The target is CheW from cyanobacteria, a coupling protein of chemotaxis signalling. Its site combines exposed strands, hydrophobic patches and a few charged side chains.

Target sequence: MPDTMANVVPDVVRDRVRDPLHAAGEGSTPVLFLLFAVGDAYYAIESASVVEVIPRVSLRAVRNFPTYVSGLFNYRSTIVPVIDLCQFIEQRPSGSNLSTRIIMVSHRGPDGSGRIFGLLAERVTDTLMKAPASFSDSALQANSKPYLGGVALDERGLIQVIHLDVLLRHASAGVPSETLSLATP

Starting minibinder, 69 residues: MKLIFNKDREEPGMKVKRYKKGKTDVRINKFDDGYFFKKGKQAIMVKNREEVEELLREIFGDDAELELR

This is the structural model for those sequences.
Amino acid sequence: MPDTMANVVPDVVRDRVRDPLHAAGEGSTPVLFLLFAVGDAYYAIESASVVEVIPRVSLRAVRNFPTYVSGLFNYRSTIVPVIDLCQFIEQRPSGSNLSTRIIMVSHRGPDGSGRIFGLLAERVTDTLMKAPASFSDSALQANSKPYLGGVALDERGLIQVIHLDVLLRHASAGVPSETLSLATP
Amino acid sequence: MKLIFNKDREEPGMKVKRYKKGKTDVRINKFDDGYFFKKGKQAIMVKNREEVEELLREIFGDDAELELR
Repeated sequence: MPDTMANVVPDVVRDRVRDPLHAAGEGSTPVLFLLFAVGDAYYAIESASVVEVIPRVSLRAVRNFPTYVSGLFNYRSTIVPVIDLCQFIEQRPSGSNLSTRIIMVSHRGPDGSGRIFGLLAERVTDTLMKAPASFSDSALQANSKPYLGGVALDERGLIQVIHLDVLLRHASAGVPSETLSLATP
Repeated sequence: MKLIFNKDREEPGMKVKRYKKGKTDVRINKFDDGYFFKKGKQAIMVKNREEVEELLREIFGDDAELELR
């Protein structure tokens, strides 16, 4: 059965998140996004994909994996890979700042199985409520980075959507199938 | 209202604080500079404890005592 928020409690979380579109009637229902940063650029993933945000933890090193796989760890009895988003997007490792955190996300693999991944990212401190229609498609990077979506202006600057399923399919192509099978809860 | 945080468990696999009343389930992780807060599919980062407490009062009412589950 789908999870419908209208059947339980008023949407107090949505009402508390800053919405730069509060004056708008841009036509679509606003969506919650979790933000992270790489350098001065902000990126957004839909919060519905987020299982939880946890502190950075020790990872087991892996051999012969892509450089953007920081390692593996045991997440609630599931062995999961952690993708360093700074390494994946900008080819530099995530820093050691206090707000560098692991975003645990769920993803449906090509075989239909649910998989859990960790995303290591910087400045995981903010949430945004925004209508998806307010993001303008960016054709500038489509050929080289298919997982990047539209861009919106915010008080923090430009924010770009990550198509998380596309990103994870792209990133997991270099991960051994045996490892991906372990990431199924 | 009382909030109980498990400050000693910040490692992978550590227990997230869970607050339940009926079918409502809220999870909170405390960080040095804020909080992860999740109700259903709504996952947000909240900056301070006062905002977390306001959210919990709106969800569970002013008189609710919160329990770990």

Initially, the binder's Phe31, Phe36 and Met45 surround target Val53, while its Asp33 pairs with target Arg101. All structures and binding effects here are computed, not measured. Each round makes substitutions in the running best, beginning with this design.

Q: In your opinion, do valine in place of Phe31, leucine in place of Ile44 and arginine in place of Met45 push predicted affinity up or down?

A: Far down, with no reliable pose. Loop residue Phe31 covers target Val53, Ile54, Pro55 and Arg101, while Ile44 and Met45 line a strand beside target Thr127. Shrinking the ring or burying a charge could each be costly, but their effects are inseparable here.

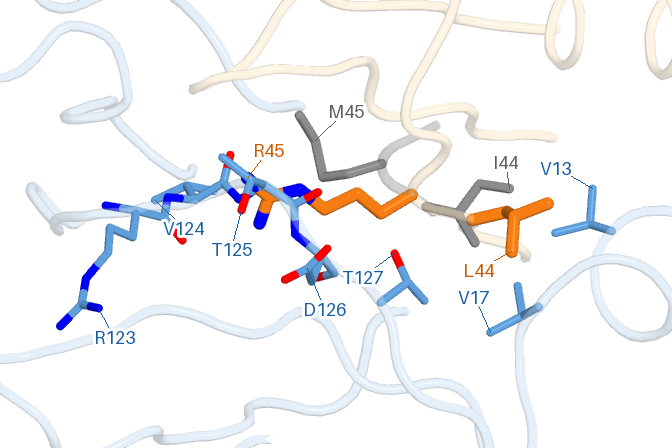
Arg45 and Leu44 overlaid on the earlier pose near target Val13 and Thr127, with old side chains gray, new ones orange and target residues blue. Only one of the repeated predictions is pictured each time, with dashes for its possible hydrogen bonds; the text goes by what most predictions agree on, which may be fewer bonds.

Q: Do arginine in place of Phe36 and tyrosine in place of Leu55 hurt predicted binding?

A: Yes, severely, leaving the pose uncertain. Strand residue Phe36 rests on target Val50, Glu52 and Val53, and helical Leu55 on target Arg16. Arginine may suit the valines poorly, though tyrosine could also contribute.

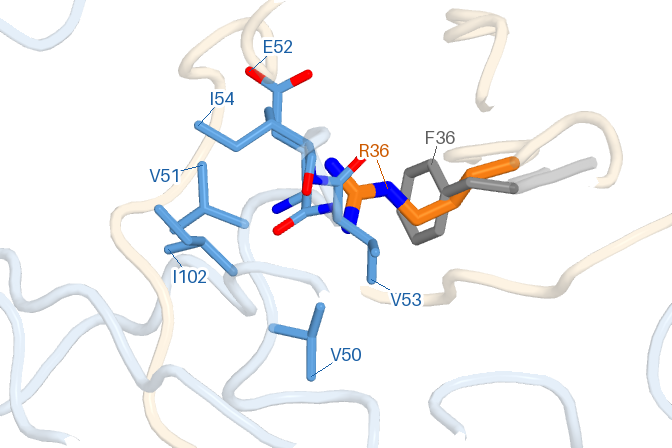
Arg36 overlaid on the earlier pose near target Val50 and Val53.

Q: Relative to the running best, would asparagine in place of Asp33 be expected to raise or lower binding?

A: Lower it, most likely, and no dependable pose emerges. Asparagine is similar in size but neutral, so this loop's salt bridge to target Arg101 probably matters.

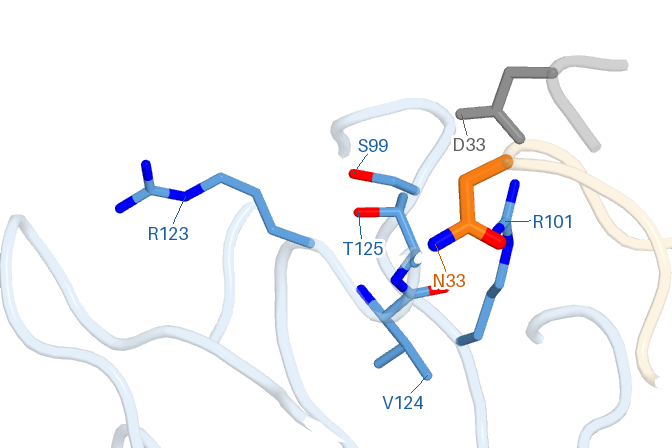
Asn33 overlaid on the earlier pose near target Arg101.

Q: Which way would you say tryptophan in place of Phe31 pushes predicted affinity?

A: Sharply down, without a trustworthy pose. Both residues are aromatic, so the space between target Val53, Pro55 and Arg101 may simply not fit the larger ring.

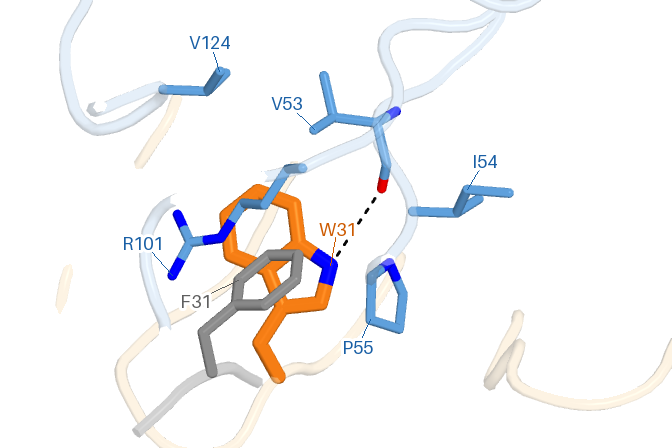
Trp31 near target Val53, Pro55 and Arg101.

Q: Do methionine in place of Pro12 and tryptophan in place of Phe31 hurt modelled binding?

A: Yes, greatly, and the pose is again unresolved. Loop residue Pro12 touches target Phe73, but tryptophan alone already causes such a drop, so methionine's effect stays unknown.

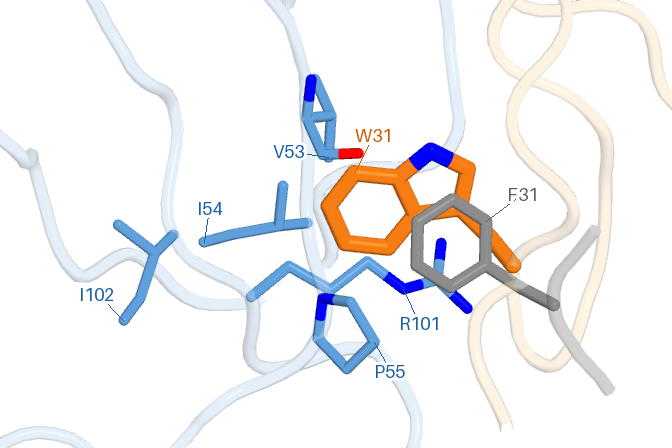
Trp31 overlaid on the earlier pose near target Ile54 and Pro55.

Q: Would leucine in place of Lys39 be expected to raise or lower binding?

A: Neither; it would likely change little. At this strand position, lysine grazes target Pro10, whereas leucine meets target Val9 and Val13. These hydrophobic contacts bring no clear gain, and the starting design stays.

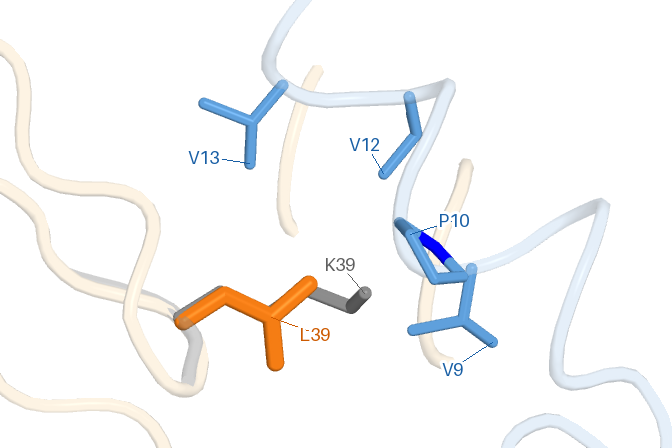
Leu39 near target Val9 and Val13.

Q: What is your view on alanine in place of Gly34: does predicted affinity go up or down?

A: Up, and this becomes the running best. Glycine has no stable contact, whereas alanine's methyl reaches target Thr125 and may also stiffen the loop. The pose shifts: Met45 gains a backbone-to-backbone hydrogen bond with target Thr127, and Lys38 loses its bond to target Val51.

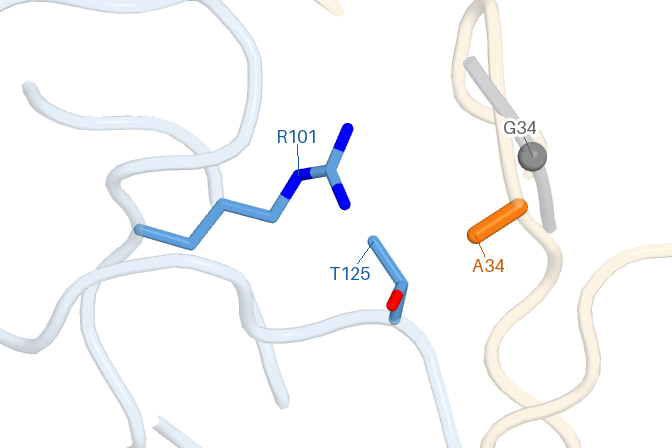
Ala34 near target Arg101 and Thr125.

Q: Do tyrosine in place of Arg27 and methionine in place of Glu51 hurt predicted binding?

A: Yes, heavily, with no convincing pose. Strand residue Arg27 pairs with target Glu52, despite lying near target Arg76, and helical Glu51 touches target Val8. Losing the salt bridge is one possible cause, but neither substitution is tested alone.

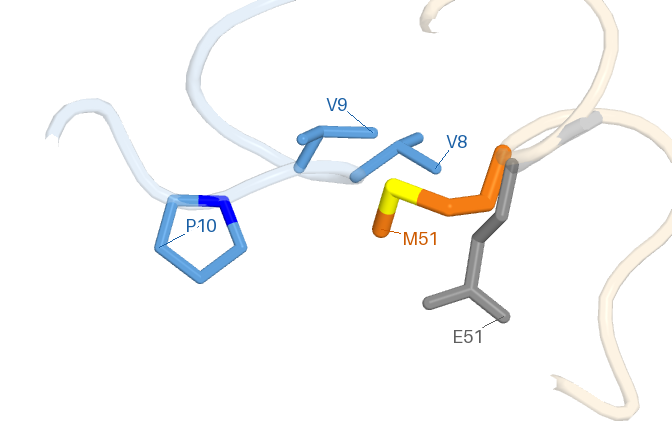
Met51 overlaid on the earlier pose near target Val8.

Q: Would phenylalanine in place of Ile44 and glutamine in place of Glu51 be expected to raise or lower binding?

A: Probably neither, and both are set aside. Position 44 keeps target Leu32 and trades target Thr127 for Val13, perhaps an even exchange. Position 51 leaves target Val8 and only brushes Val9.

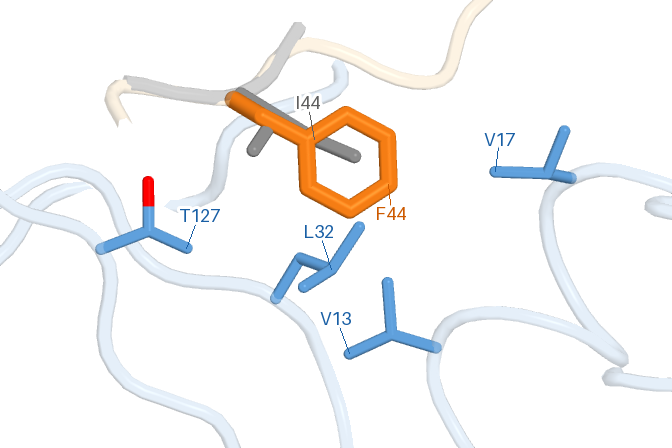
Phe44 near target Val13 and Leu32.

Q: Do you think glutamate in place of Arg9, alanine in place of Met14 and methionine in place of Lys39 push predicted affinity up or down?

A: Far down, and the pose is doubtful. Arg9 sits near the like-charged target Arg76, and Lys39 has no lasting contact. Strand residue Met14 covers target Ile54 and Pro55, so shortening it may cost packing, though the blame cannot be apportioned.

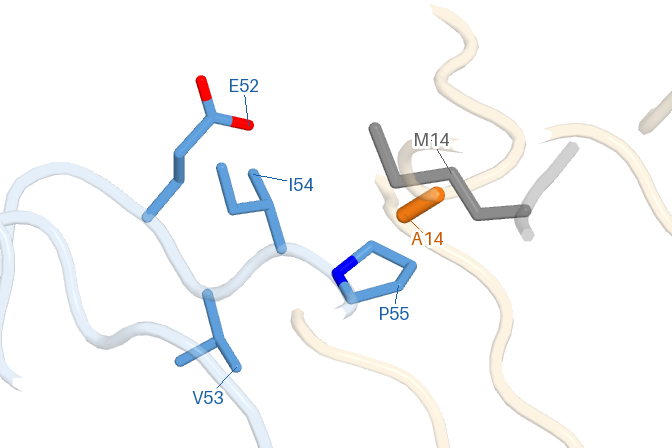
Ala14 near target Ile54 and Pro55.

Q: Does aspartate in place of Gln42 hurt modelled binding?

A: No, it is essentially unchanged, and glutamine stays. This strand position moves from target Arg16 to target Val13 and Leu32, unpromising partners for a charge. Ala34's contact and Met45's added backbone bond also vanish, so the contacts do not explain the tie.

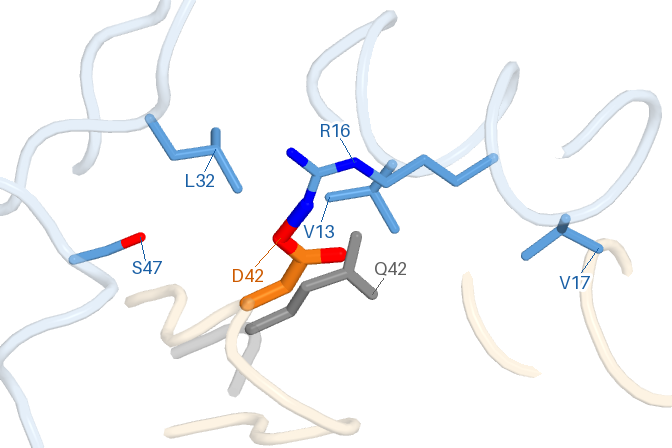
Asp42 near target Val13, Arg16 and Leu32.

Q: Would glutamate in place of Asp8 and lysine in place of Gln42 be expected to raise or lower binding?

A: Raise it, most likely, and both carry forward. Position 8 has no regular contact either way. Where glutamine leans on target Arg16, lysine hydrogen-bonds to the backbone of target Arg16 and Arg18 and lays its chain against target Val17 and Leu32. Lys38 also regains its bond to target Val51. Lysine's reach plausibly helps, though it is not tested alone.

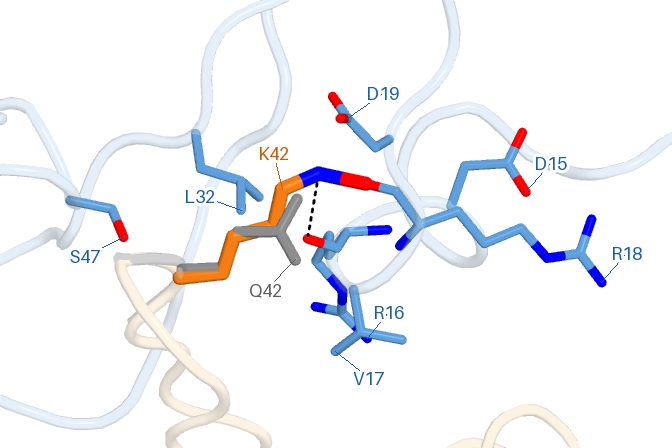
Lys42 near target Arg16, Val17, Arg18 and Leu32.

Q: In your judgment, do tyrosine in place of Asn6 and phenylalanine in place of Ile44 push predicted affinity up or down?

A: Up, giving a new running best. Position 6 makes no steady contact, and position 44 keeps target Leu32 but leaves Arg16 and Thr127. The pose shifts, costing contacts elsewhere, including Glu51's salt bridge to target Arg16. The contacts do not explain the gain, and Phe44 brought none in its earlier pairing.

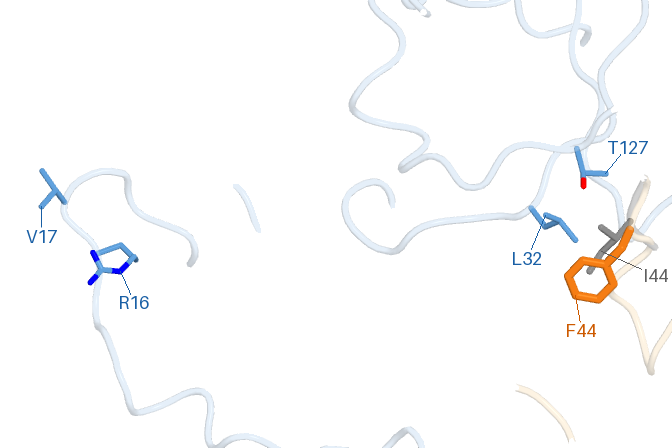
Phe44 near target Leu32 and Thr127.

Q: Do isoleucine in place of Thr24 and alanine in place of Glu58 hurt predicted binding?

A: No, it stays about level, and neither is kept. Both original residues lack stable contacts. In a shifted pose, helical Ala58 merely skims target Val9 and Val13, probably too lightly to matter.

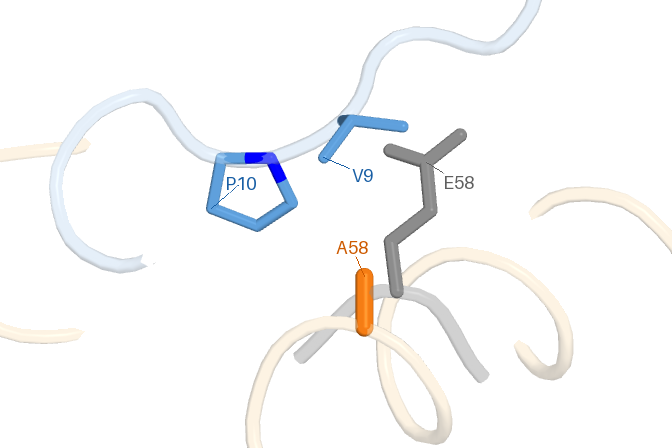
Ala58 near target Val9 and Pro10.

Q: Would valine in place of Lys20, valine in place of Lys30 and alanine in place of Glu58 be expected to raise or lower binding?

A: Lower it, most likely. Neither strand position holds a target contact before or after, and Ala58 just grazes target Arg14. As the pose shifts, Lys41 leaves target Ala48 and Lys38 meets target Val51. Any harm from the valines is presumably indirect.

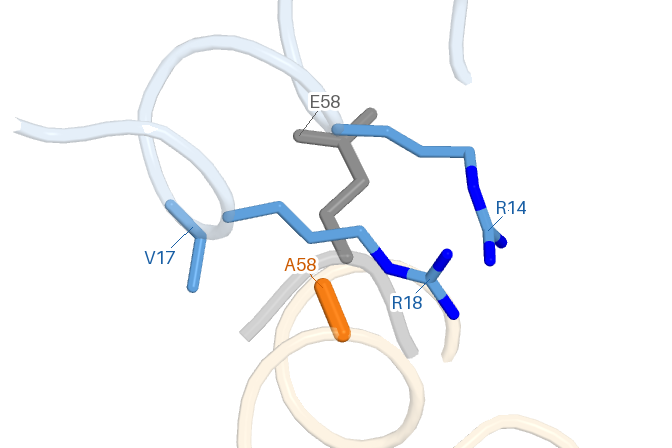
Ala58 near target Arg14 and Val17, with the old binder overlaid on the new pose.

Q: Which way would you say isoleucine in place of Met14 and leucine in place of Phe36 push predicted affinity?

A: Steeply down, with no reliable pose. Met14 rests on target Pro55, and Phe36 spans target Val50, Glu52 and Val53. Both replacements are hydrophobic, suggesting that shape matters at one or both positions.

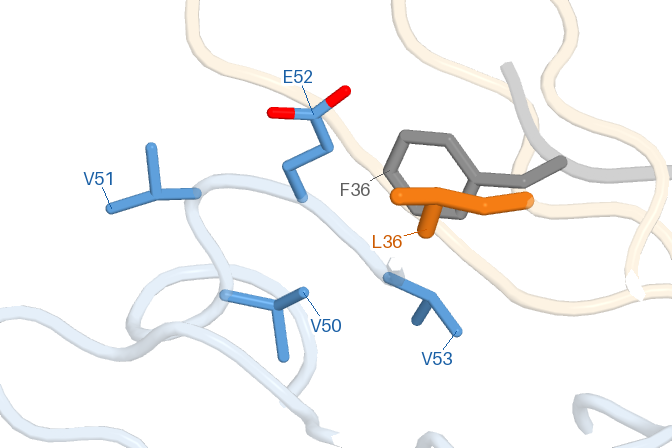
Leu36 overlaid on the earlier pose near target Val50 and Val53.

Q: Do isoleucine in place of Glu11, tyrosine in place of Lys17 and alanine in place of Glu58 hurt modelled binding?

A: No, they help, and all carry forward. Only Ile11 gains a steady contact, with target Pro55, whose nonpolar ring suits it. The pose shifts: Met14 reaches target Ile54, Arg9 replaces Arg27 as the partner of target Glu52, and Ala34 leaves target Thr125. Better coverage around Pro55 may explain the gain, but no substitution is isolated.

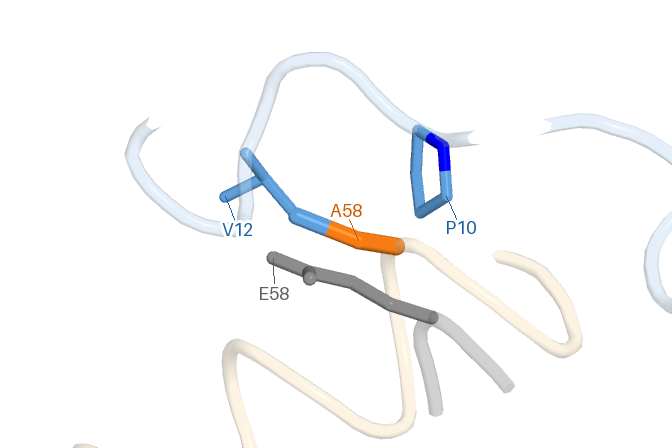
Ala58 near target Pro10 and Val12.

Q: Would tryptophan in place of Met14, glutamate in place of Asp33 and tryptophan in place of Phe44 be expected to raise or lower binding?

A: Lower it greatly, most likely, with no credible pose. Met14 covers target Ile54 and Pro55, Asp33 meets target Leu98 and Arg101, and Phe44 lies on target Val13 and Leu32. All three replacements are larger, so crowding is a plausible cause.

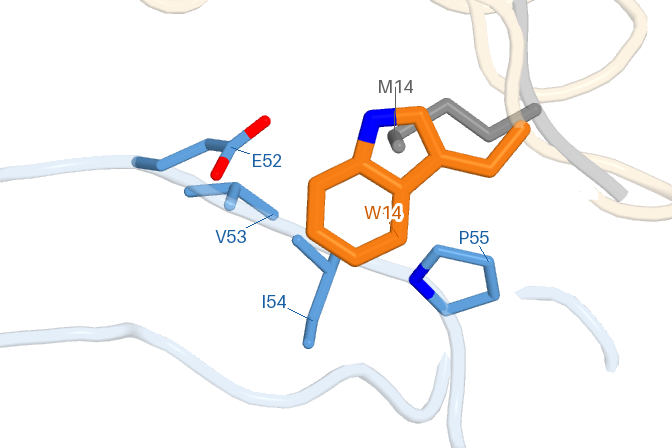
Trp14 overlaid on the earlier pose near target Ile54 and Pro55.

The best design overall carries Tyr6, Glu8, Ile11, Tyr17, Ala34, Lys42, Phe44 and Ala58. It is predicted to bind far better than the start, with a confidently modelled interface.

Final sequence: MKLIFYKEREIPGMKVYRYKKGKTDVRINKFDDAYFFKKGKKAFMVKNREEVEELLRAIFGDDAELELR

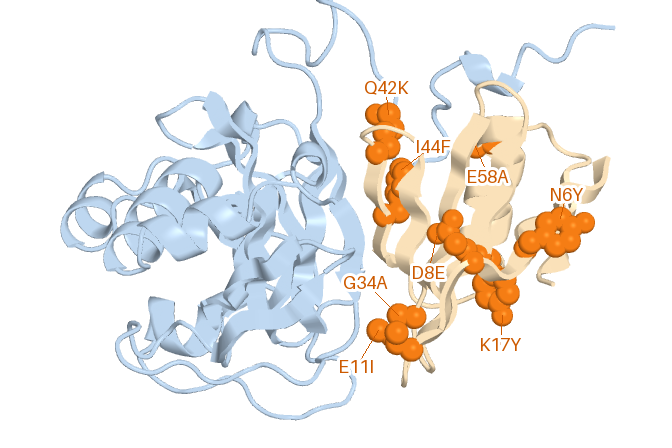
The final complex, with the target pale blue, the binder pale orange and side chains differing from the start as orange spheres.

The predictions favor closely fitted hydrophobic side chains over target Val50, Val53, Ile54 and Pro55: the binder's Phe31, Phe36, Met14 and Ile11. Met45 adds packing and backbone bonds to target Thr127, and Phe44 covers target Leu32. Around these, Asp33 pairs with target Arg101, Arg9 with target Glu52 and Lys47 with target Asp126, while Asn29 and Lys38 hydrogen-bond to the target's backbone. Alanine is favored over glycine at 34, although its direct contact does not persist.

The clearest things to avoid, by these predictions, are tryptophan at 31 and loss of the negative charge at 33. Charging or reshaping positions 14, 36 and 45 also looks risky, though that evidence comes only from combined substitutions.